The binder covers a patch near the N-terminus of NAD(P)H-dependent oxidoreductase subunit E from Candidatus Moranbacteria. The patch takes in parts of two helices and their adjoining loops, with leucine and tyrosine side chains set among charged and polar ones.

The target sequence, which may be one domain of the protein, is: MVMKTTEKILLNYDPEKENLLPVLKEISSFFGFISEKNAQKIADYFSLSLSQIFETASFYDFLKVKNSPQIFIKICSGTVCATIGTRKIIKEIENKLKIKIGDDFNPRIKLETASCLGHCGEGPIVIVNGQVYKKVTVSSIHEILEKYV

The starting design is a helical minibinder of 93 residues: SEDEEEFARLLLRLLRLIHIAAKRTKDPKRKRLLRRTARRLRREFRKLDKGVDYEKSRRRMYRELRRAYRRLGKDYPEIKRILRRLIRIIARQ

Predicted starting complex, target first:
Amino acid sequence: MVMKTTEKILLNYDPEKENLLPVLKEISSFFGFISEKNAQKIADYFSLSLSQIFETASFYDFLKVKNSPQIFIKICSGTVCATIGTRKIIKEIENKLKIKIGDDFNPRIKLETASCLGHCGEGPIVIVNGQVYKKVTVSSIHEILEKYV
Amino acid sequence: SEDEEEFARLLLRLLRLIHIAAKRTKDPKRKRLLRRTARRLRREFRKLDKGVDYEKSRRRMYRELRRAYRRLGKDYPEIKRILRRLIRIIARQ
């Protein structure tokens, strides 16, 4: 068995209520968020409703639920970053992921700008799911995004 | 593979049903049997999932599934049906 799946994660736990939070943590950590599909699998295993799963998950800020993007991308839009090619990086992300900055049509991917991220001398700066990437190029952004898509 | 995904899904369904049966039964010996069976199946799955010696782990899982079938199949028809499917999948590999 080669790939970790929701079922393999669940198979390590008895469906006792004490194990619900550990499961939600592991699912959120591995997939980046708790999708409706995975929440339903968890609900079925623990004999809970989908509403109960989301109620529990929403209580904890570190657990991202179905309306949160699986991929959360922030890119620096400060004046220094704009002059060193951040706009080209934004375009490349938009083209590869078929999204527009500021639009929320894709429920799994969020692309936002941020003003100064504190790393202006090492721009372009892109943050994906909390991981900071410095000196990002057109080619390196493709490699970075492949890790998450 | 599709067989591995199907096996995991059915095993998860099986363990859930065993858990429910263990909570519902009033007989302490049957409750203990059900809980023990779940623990053994989960343990053998972890060995199979590690993949260090797949054929050995596959044979152990097969034996545990057949043991569960003998001990639980008479009294738990849905568990019996799922066990039969799991045995077929693991025997196929």

Every structure and outcome here is computed, and none rests on an affinity measurement. On the target, the site comprises helical residues E7, K8, L10, L11, N12, D44 and Y45, and loop residues Y13, D14, P15, E16 and S47. The binder meets it with helices 1 and 2. All swaps are in the binder, and each mutant is compared with the reference, meaning the best design so far.

## L11I and L12Y

The binder's L11 rests against the target's L11, while its L12 nestles among the target's E7, L10, L11 and Y45. What happens when these helix 1 leucines take the swaps L11I and L12Y?

The mutant is far less likely to bind, by the model, and cannot be placed on the target with confidence. Tyrosine may be too large for the space around position 12, or isoleucine's branch near the backbone may spoil the neighbouring fit. The two effects cannot be separated.

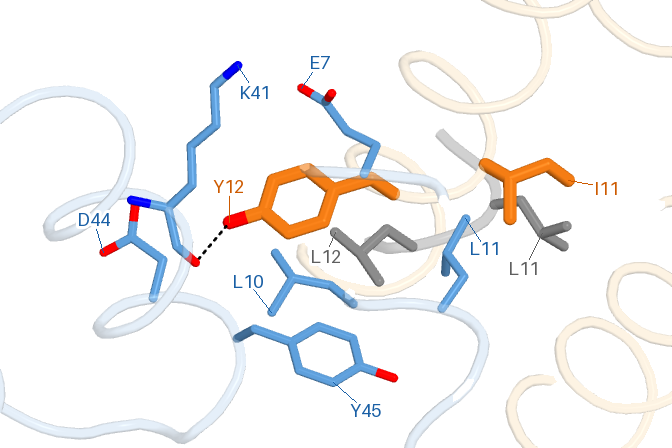
L12Y and L11I near the target's E7, L10, L11 and Y45, with old side chains in gray, new ones in orange and target residues in blue. Here and below, any dashes link polar atoms that lie close in one sampled model; the text counts only contacts that most of the models share.

## R16P

Further along helix 1, R16 lies against the target's Y45 and hydrogen bonds to S47 and the backbone of D44. How does R16P fare?

This swap is predicted to diminish binding. Proline still touches Y45 but makes neither hydrogen bond, and the binder's F45 loses contact with the target's K8. The missing bonds are a likely cause, and proline's tendency to disrupt helices may add to the cost.

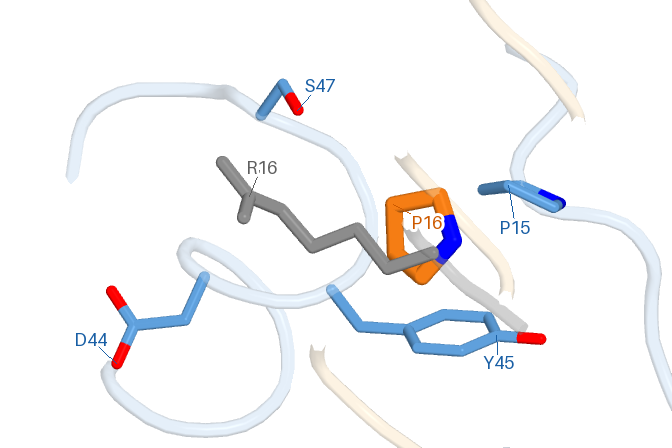
R16P beside the target's P15, D44, Y45 and S47.

## E2K

E2, at the start of helix 1, has no lasting contact with the target. Does reversing its charge with E2K make a difference?

Predicted binding is essentially unchanged, and the reference stays. Lysine also remains clear of the target, so the charge is probably too remote to matter.

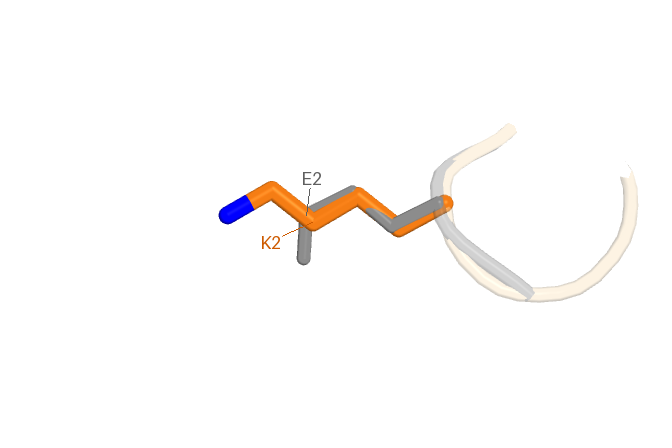
E2K, with the old binder overlaid on the new pose and no target residue near enough to draw.

## R16E

R16E is also a charge reversal, this time of the arginine that meets the target's D44, Y45 and S47. What does the model make of it?

The mutant is a poorer predicted binder, with no reliable placement on the target. Glutamate cannot donate hydrogen bonds as arginine does, and it would bring a negative charge close to the acidic D44. Either could explain the loss.

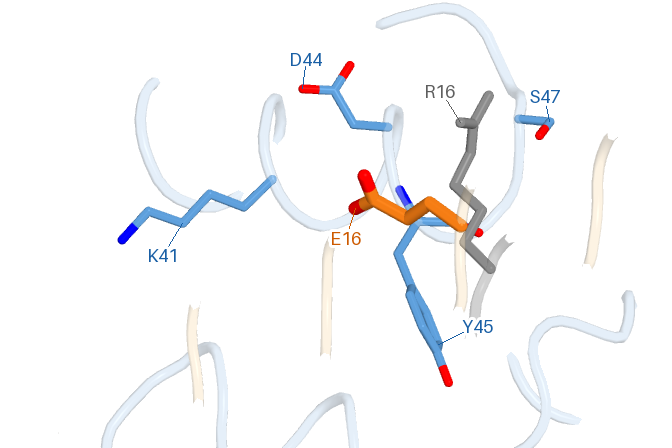
R16E with the target's K41, D44, Y45 and S47.

## L12V and R42G

On helix 2, R42 leans on the target's L11 and N12, hydrogen bonds to the L11 backbone and forms a salt bridge with D14. What follows from pairing R42G with L12V, which shortens the side chain among the target's E7, L10, L11 and Y45?

By the model, binding becomes less likely. Valine reaches only the target's E7 and L11, and glycine merely grazes that leucine. The binder's R16 and R46 gain contact with D44 and N12 respectively, but R16 loses its bond to S47 and H19 leaves the target's E16. Removing the arginine's polar links is a plausible cause, though the valine may contribute.

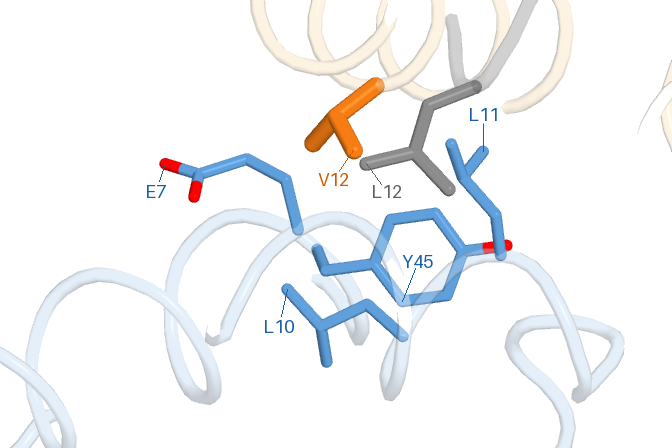
L12V among the target's E7, L10, L11 and Y45.

## L12V and H19Y

H19, on helix 1, sits against the target's loop at P15 and E16. What if H19Y accompanies L12V, again replacing the leucine beside the target's E7, L10, L11 and Y45?

Together the swaps are predicted to boost binding, and this mutant becomes the reference. Valine now keeps all the leucine's partners, tyrosine extends the loop contact to D14, and the binder's L15 comes to touch the target's L11. A broader ring may cover the loop better, but neither swap can be credited alone. Valine is evidently acceptable here, which points to R42G as the likelier problem in the previous mutant.

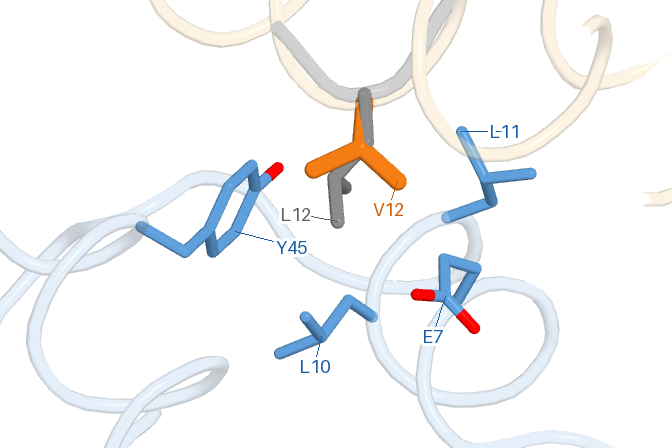
L12V, from the mutant that also carries H19Y, with the target's E7, L10, L11 and Y45.

## S1D and R16Y

The binder's terminal S1 makes no regular contact, while R16 touches the target's Y45 and bonds to S47 and the D44 backbone. How do S1D and R16Y change the picture?

The result is a poorer predicted binder. Tyrosine preserves the Y45 contact and the S47 bond but drops the bond to D44. Since the new aspartate stays away from the target, suspicion falls on position 16, where a ring lacks arginine's flexible reach and positive charge.

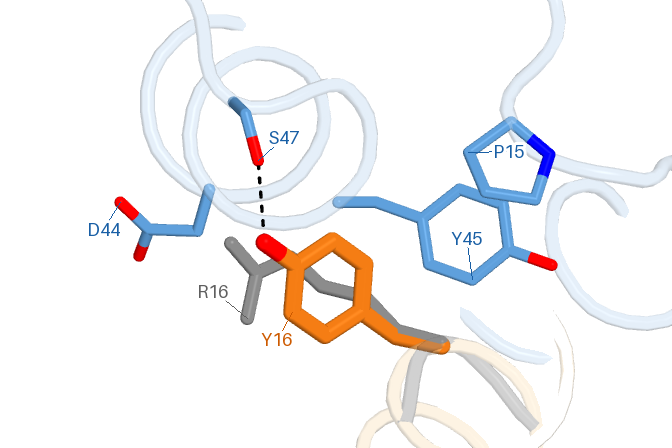
R16Y near the target's P15, D44, Y45 and S47, with the old binder overlaid on the new pose.

## A8F

A8, on helix 1, only brushes the target's E7 and L11. What does the much larger side chain of A8F do here?

It makes the design more likely to bind, by the model, and joins the reference. The ring settles against the target's K8 and L11, although the binder's R9 loses touch with E7. Leucine and the hydrocarbon stem of lysine both offer nonpolar surface, which phenylalanine probably buries better than alanine can.

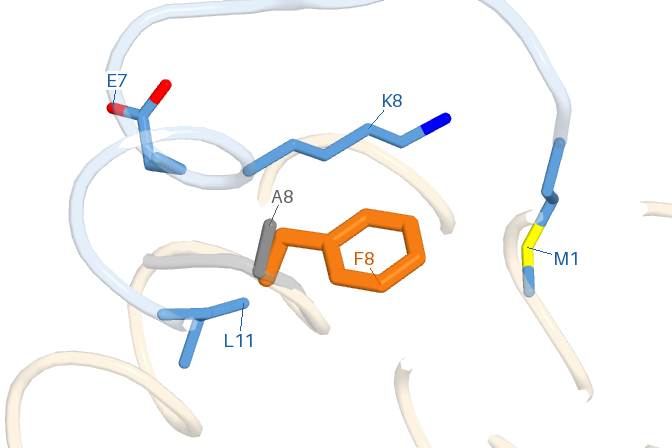
A8F with the target's M1, E7, K8 and L11, the old binder superposed on the new pose.

## T37N

T37 belongs to helix 2 but has no consistent partner on the target. Does T37N alter the prediction?

The mutant is about as likely to bind, by the model, and the swap is not kept. Asparagine finds no partner either. A hydrogen bond appears between the binder's R46 and the target's N12 backbone, without evident benefit.

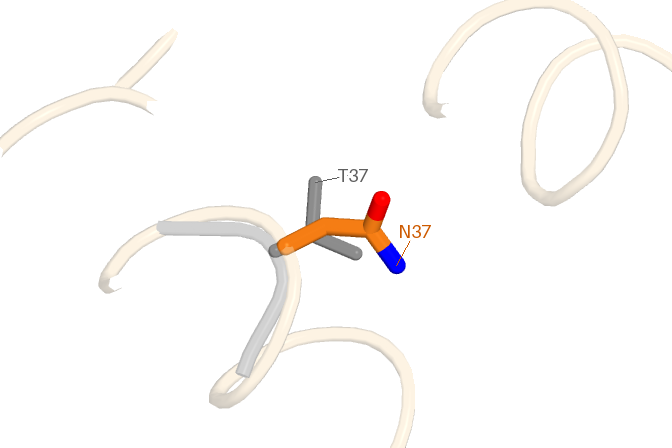
T37N, with no target residue close enough to be shown.

## R16Q and Y19Q

R16 engages the target's D44, Y45 and S47, while Y19 covers D14, P15 and E16 and hydrogen bonds to E16 in the reference. What comes of R16Q and Y19Q together?

The pair is predicted to diminish binding. Yet Q16 keeps all the arginine's contacts, and Q19 gives up only D14. The binder even gains a salt bridge from K23 to the target's E16, and R42 adds contact with D14 and a bond to the Y13 backbone. The contacts thus explain little. Losing a positive charge near D44, or a ring over the loop, may matter.

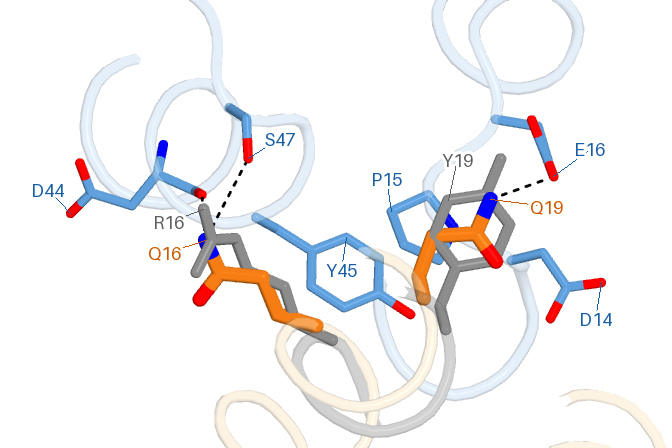
R16Q and Y19Q with the target's D14, P15, E16, D44, Y45 and S47.

## Y19H and D49N

D49, on helix 2, lies against the target's K8 and forms a salt bridge with it. How does D49N fare alongside Y19H, which returns histidine to the place where tyrosine meets the target's D14, P15 and E16?

Predicted binding holds roughly level, so the reference stands. Asparagine stays against K8 and hydrogen bonds to it. Histidine touches P15 and E16 but loses the D14 contact and the E16 bond. Meanwhile the binder's R9 regains E7, and R42 adds contact with D14 and a bond to the Y13 backbone. Unless opposing effects cancel, a neutral polar partner seems enough for K8, and either ring serves at position 19.

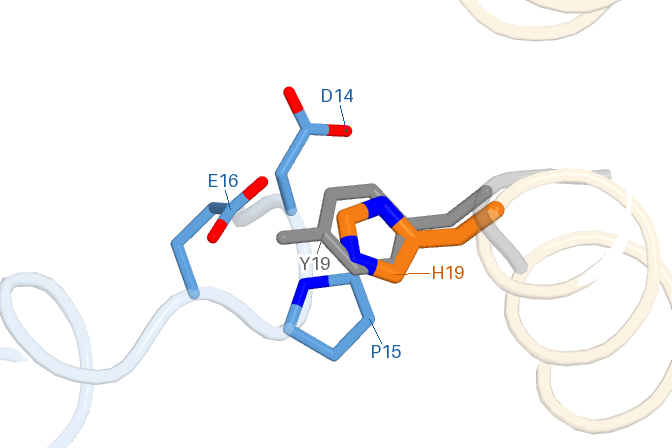
Y19H against the target's D14, P15 and E16.

## L15F and R42D

L15, on helix 1, touches the target's L11. R42 bonds to that leucine's backbone, rests on N12 and pairs with D14. What is the effect of L15F with R42D?

This is a much poorer predicted binder, and the model finds no convincing arrangement for the complex. Aspartate would face the target's D14 with a like charge and could not replace arginine as a hydrogen bond donor. That fits the loss seen with R42G, though phenylalanine may also crowd the interface.

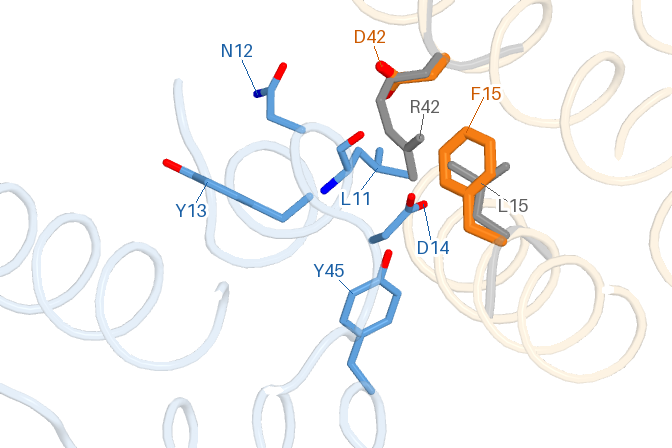
R42D and L15F near the target's L11, N12, Y13, D14 and Y45, with the mutant laid onto the earlier design's pose.

## Y19L and F45Y

The binder's F45, on helix 2, lies over the target's K8 and L11, and its Y19 spans D14 to E16. Where do Y19L and F45Y leave the design?

They leave it less likely to bind, by the model. Y45 keeps the phenylalanine's contacts and adds a bond to the target's K8 backbone. L19 touches D14 and P15 but loses E16, which forms a salt bridge with the binder's K23, and R42 bonds to the Y13 backbone. Leucine may suit the acidic loop poorly, or the added hydroxyl may be costly to bury. Either way, new hydrogen bonds do not guarantee a gain.

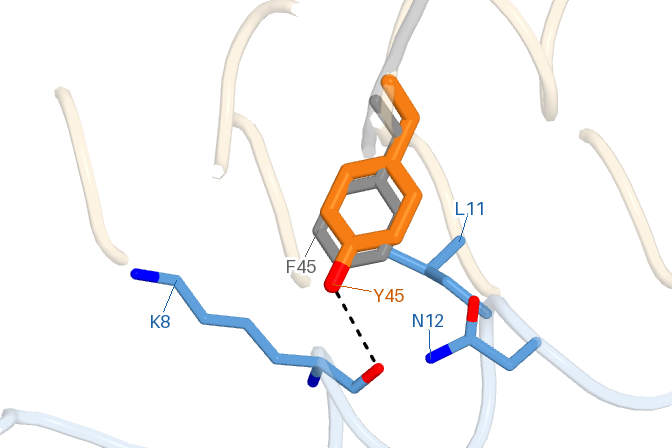
F45Y beside the target's K8, L11 and N12.

## D49F

D49 both touches the target's K8 and pairs with its charge. What happens with an aromatic ring in its place, in D49F?

The swap is predicted to diminish binding sharply. Phenylalanine still touches K8, but the salt bridge is gone. The binder's Y19 also loses D14, while R42 gains the Y13 backbone bond. Given that asparagine was tolerated in a double mutant, the likely trouble is bulk or the lack of a polar partner for the lysine's tip, more than the lost charge itself.

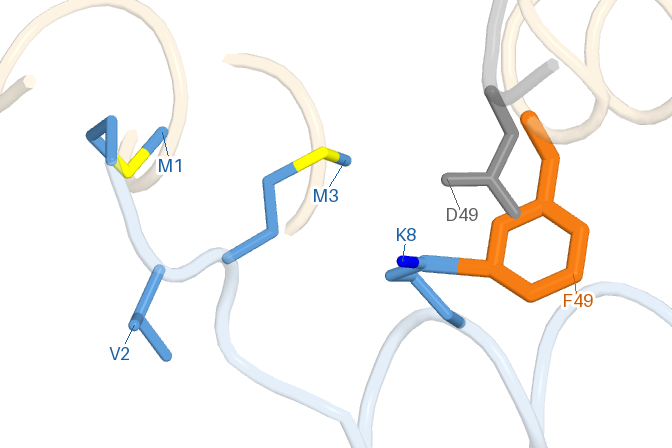
D49F with the target's M1, V2, M3 and K8.

## F8L and L86A

F8 rests on the target's K8 and L11, whereas L86, on helix 4, is outside the interface. What does shrinking both, with F8L and L86A, bring?

The prediction hardly moves, and neither swap is retained. L8 touches the target's E7 and K8, the binder's R9 returns to E7, and A86 stays out of contact. Position 8 appears to want a sizeable nonpolar side chain, not necessarily a ring.

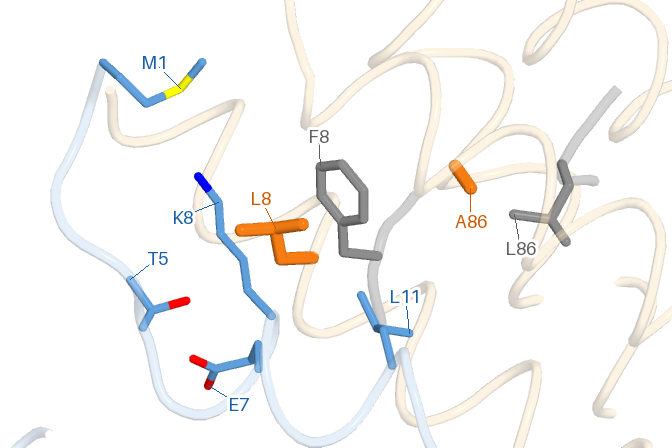
F8L and L86A, with the target's M1, T5, E7, K8 and L11.

## L15M and A38S

L15 contacts the target's L11, and A38, on helix 2, has no regular partner. How does the design respond to L15M and A38S?

It becomes a better predicted binder and takes over as the reference. Methionine keeps the L11 contact, and serine lightly touches the target's D14. The binder's R42 and R46 gain hydrogen bonds to the backbones of Y13 and N12, respectively. Each bond has also appeared in mutants that did not improve, so they are an incomplete explanation. Flexible methionine may fit more snugly, or serine may suit the polar loop, but neither is tested alone.

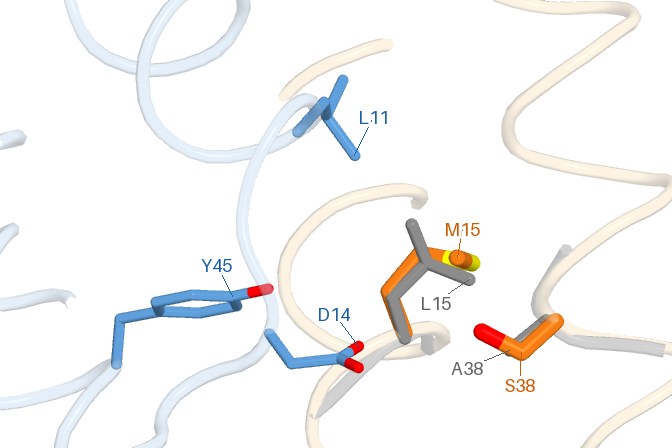
L15M and A38S near the target's L11, D14 and Y45.

## What the target wants

That last mutant is the best design overall. It carries A8F, L12V, L15M, H19Y and A38S, has a confidently modelled interface, and is a far better predicted binder than the start.

Its sequence is: SEDEEEFFRLLVRLMRLIYIAAKRTKDPKRKRLLRRTSRRLRREFRKLDKGVDYEKSRRRMYRELRRAYRRLGKDYPEIKRILRRLIRIIARQ

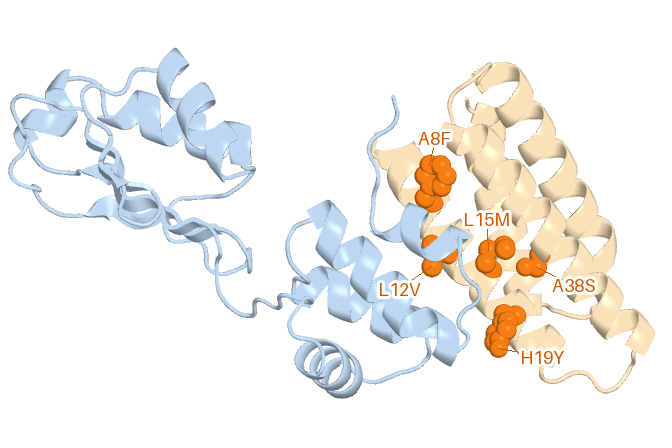
The whole final complex, with the target in pale blue, the binder in pale orange and side chains that differ from the start as orange spheres.

The predictions favor a nonpolar cluster around the target's L11, supplied in the final design by the binder's L11, V12, M15 and F45. A compact aliphatic side chain suits position 12, and position 8 benefits from a larger nonpolar one, such as phenylalanine or leucine, against the target's K8. Over the target's P15 and E16, a ring with a polar group, tyrosine or histidine, suits position 19.

Around that cluster, the model favors polar partners. The binder's R16 reaches the target's D44, Y45 and S47, and every mutant replacing it does worse. R42 ties into the backbone at L11 and Y13 and pairs with D14, while R46 bonds to N12. The target's K8 prefers aspartate or asparagine at binder position 49, and also forms a salt bridge with the binder's E4 in the final complex.

The predictions argue against acidic residues at binder positions 16 and 42, proline at 16 and phenylalanine at 49. Tyrosine at 12 and phenylalanine at 15 also call for caution, although each appears only alongside another swap. Changes away from the interface, such as E2K and T37N, offer little predicted benefit.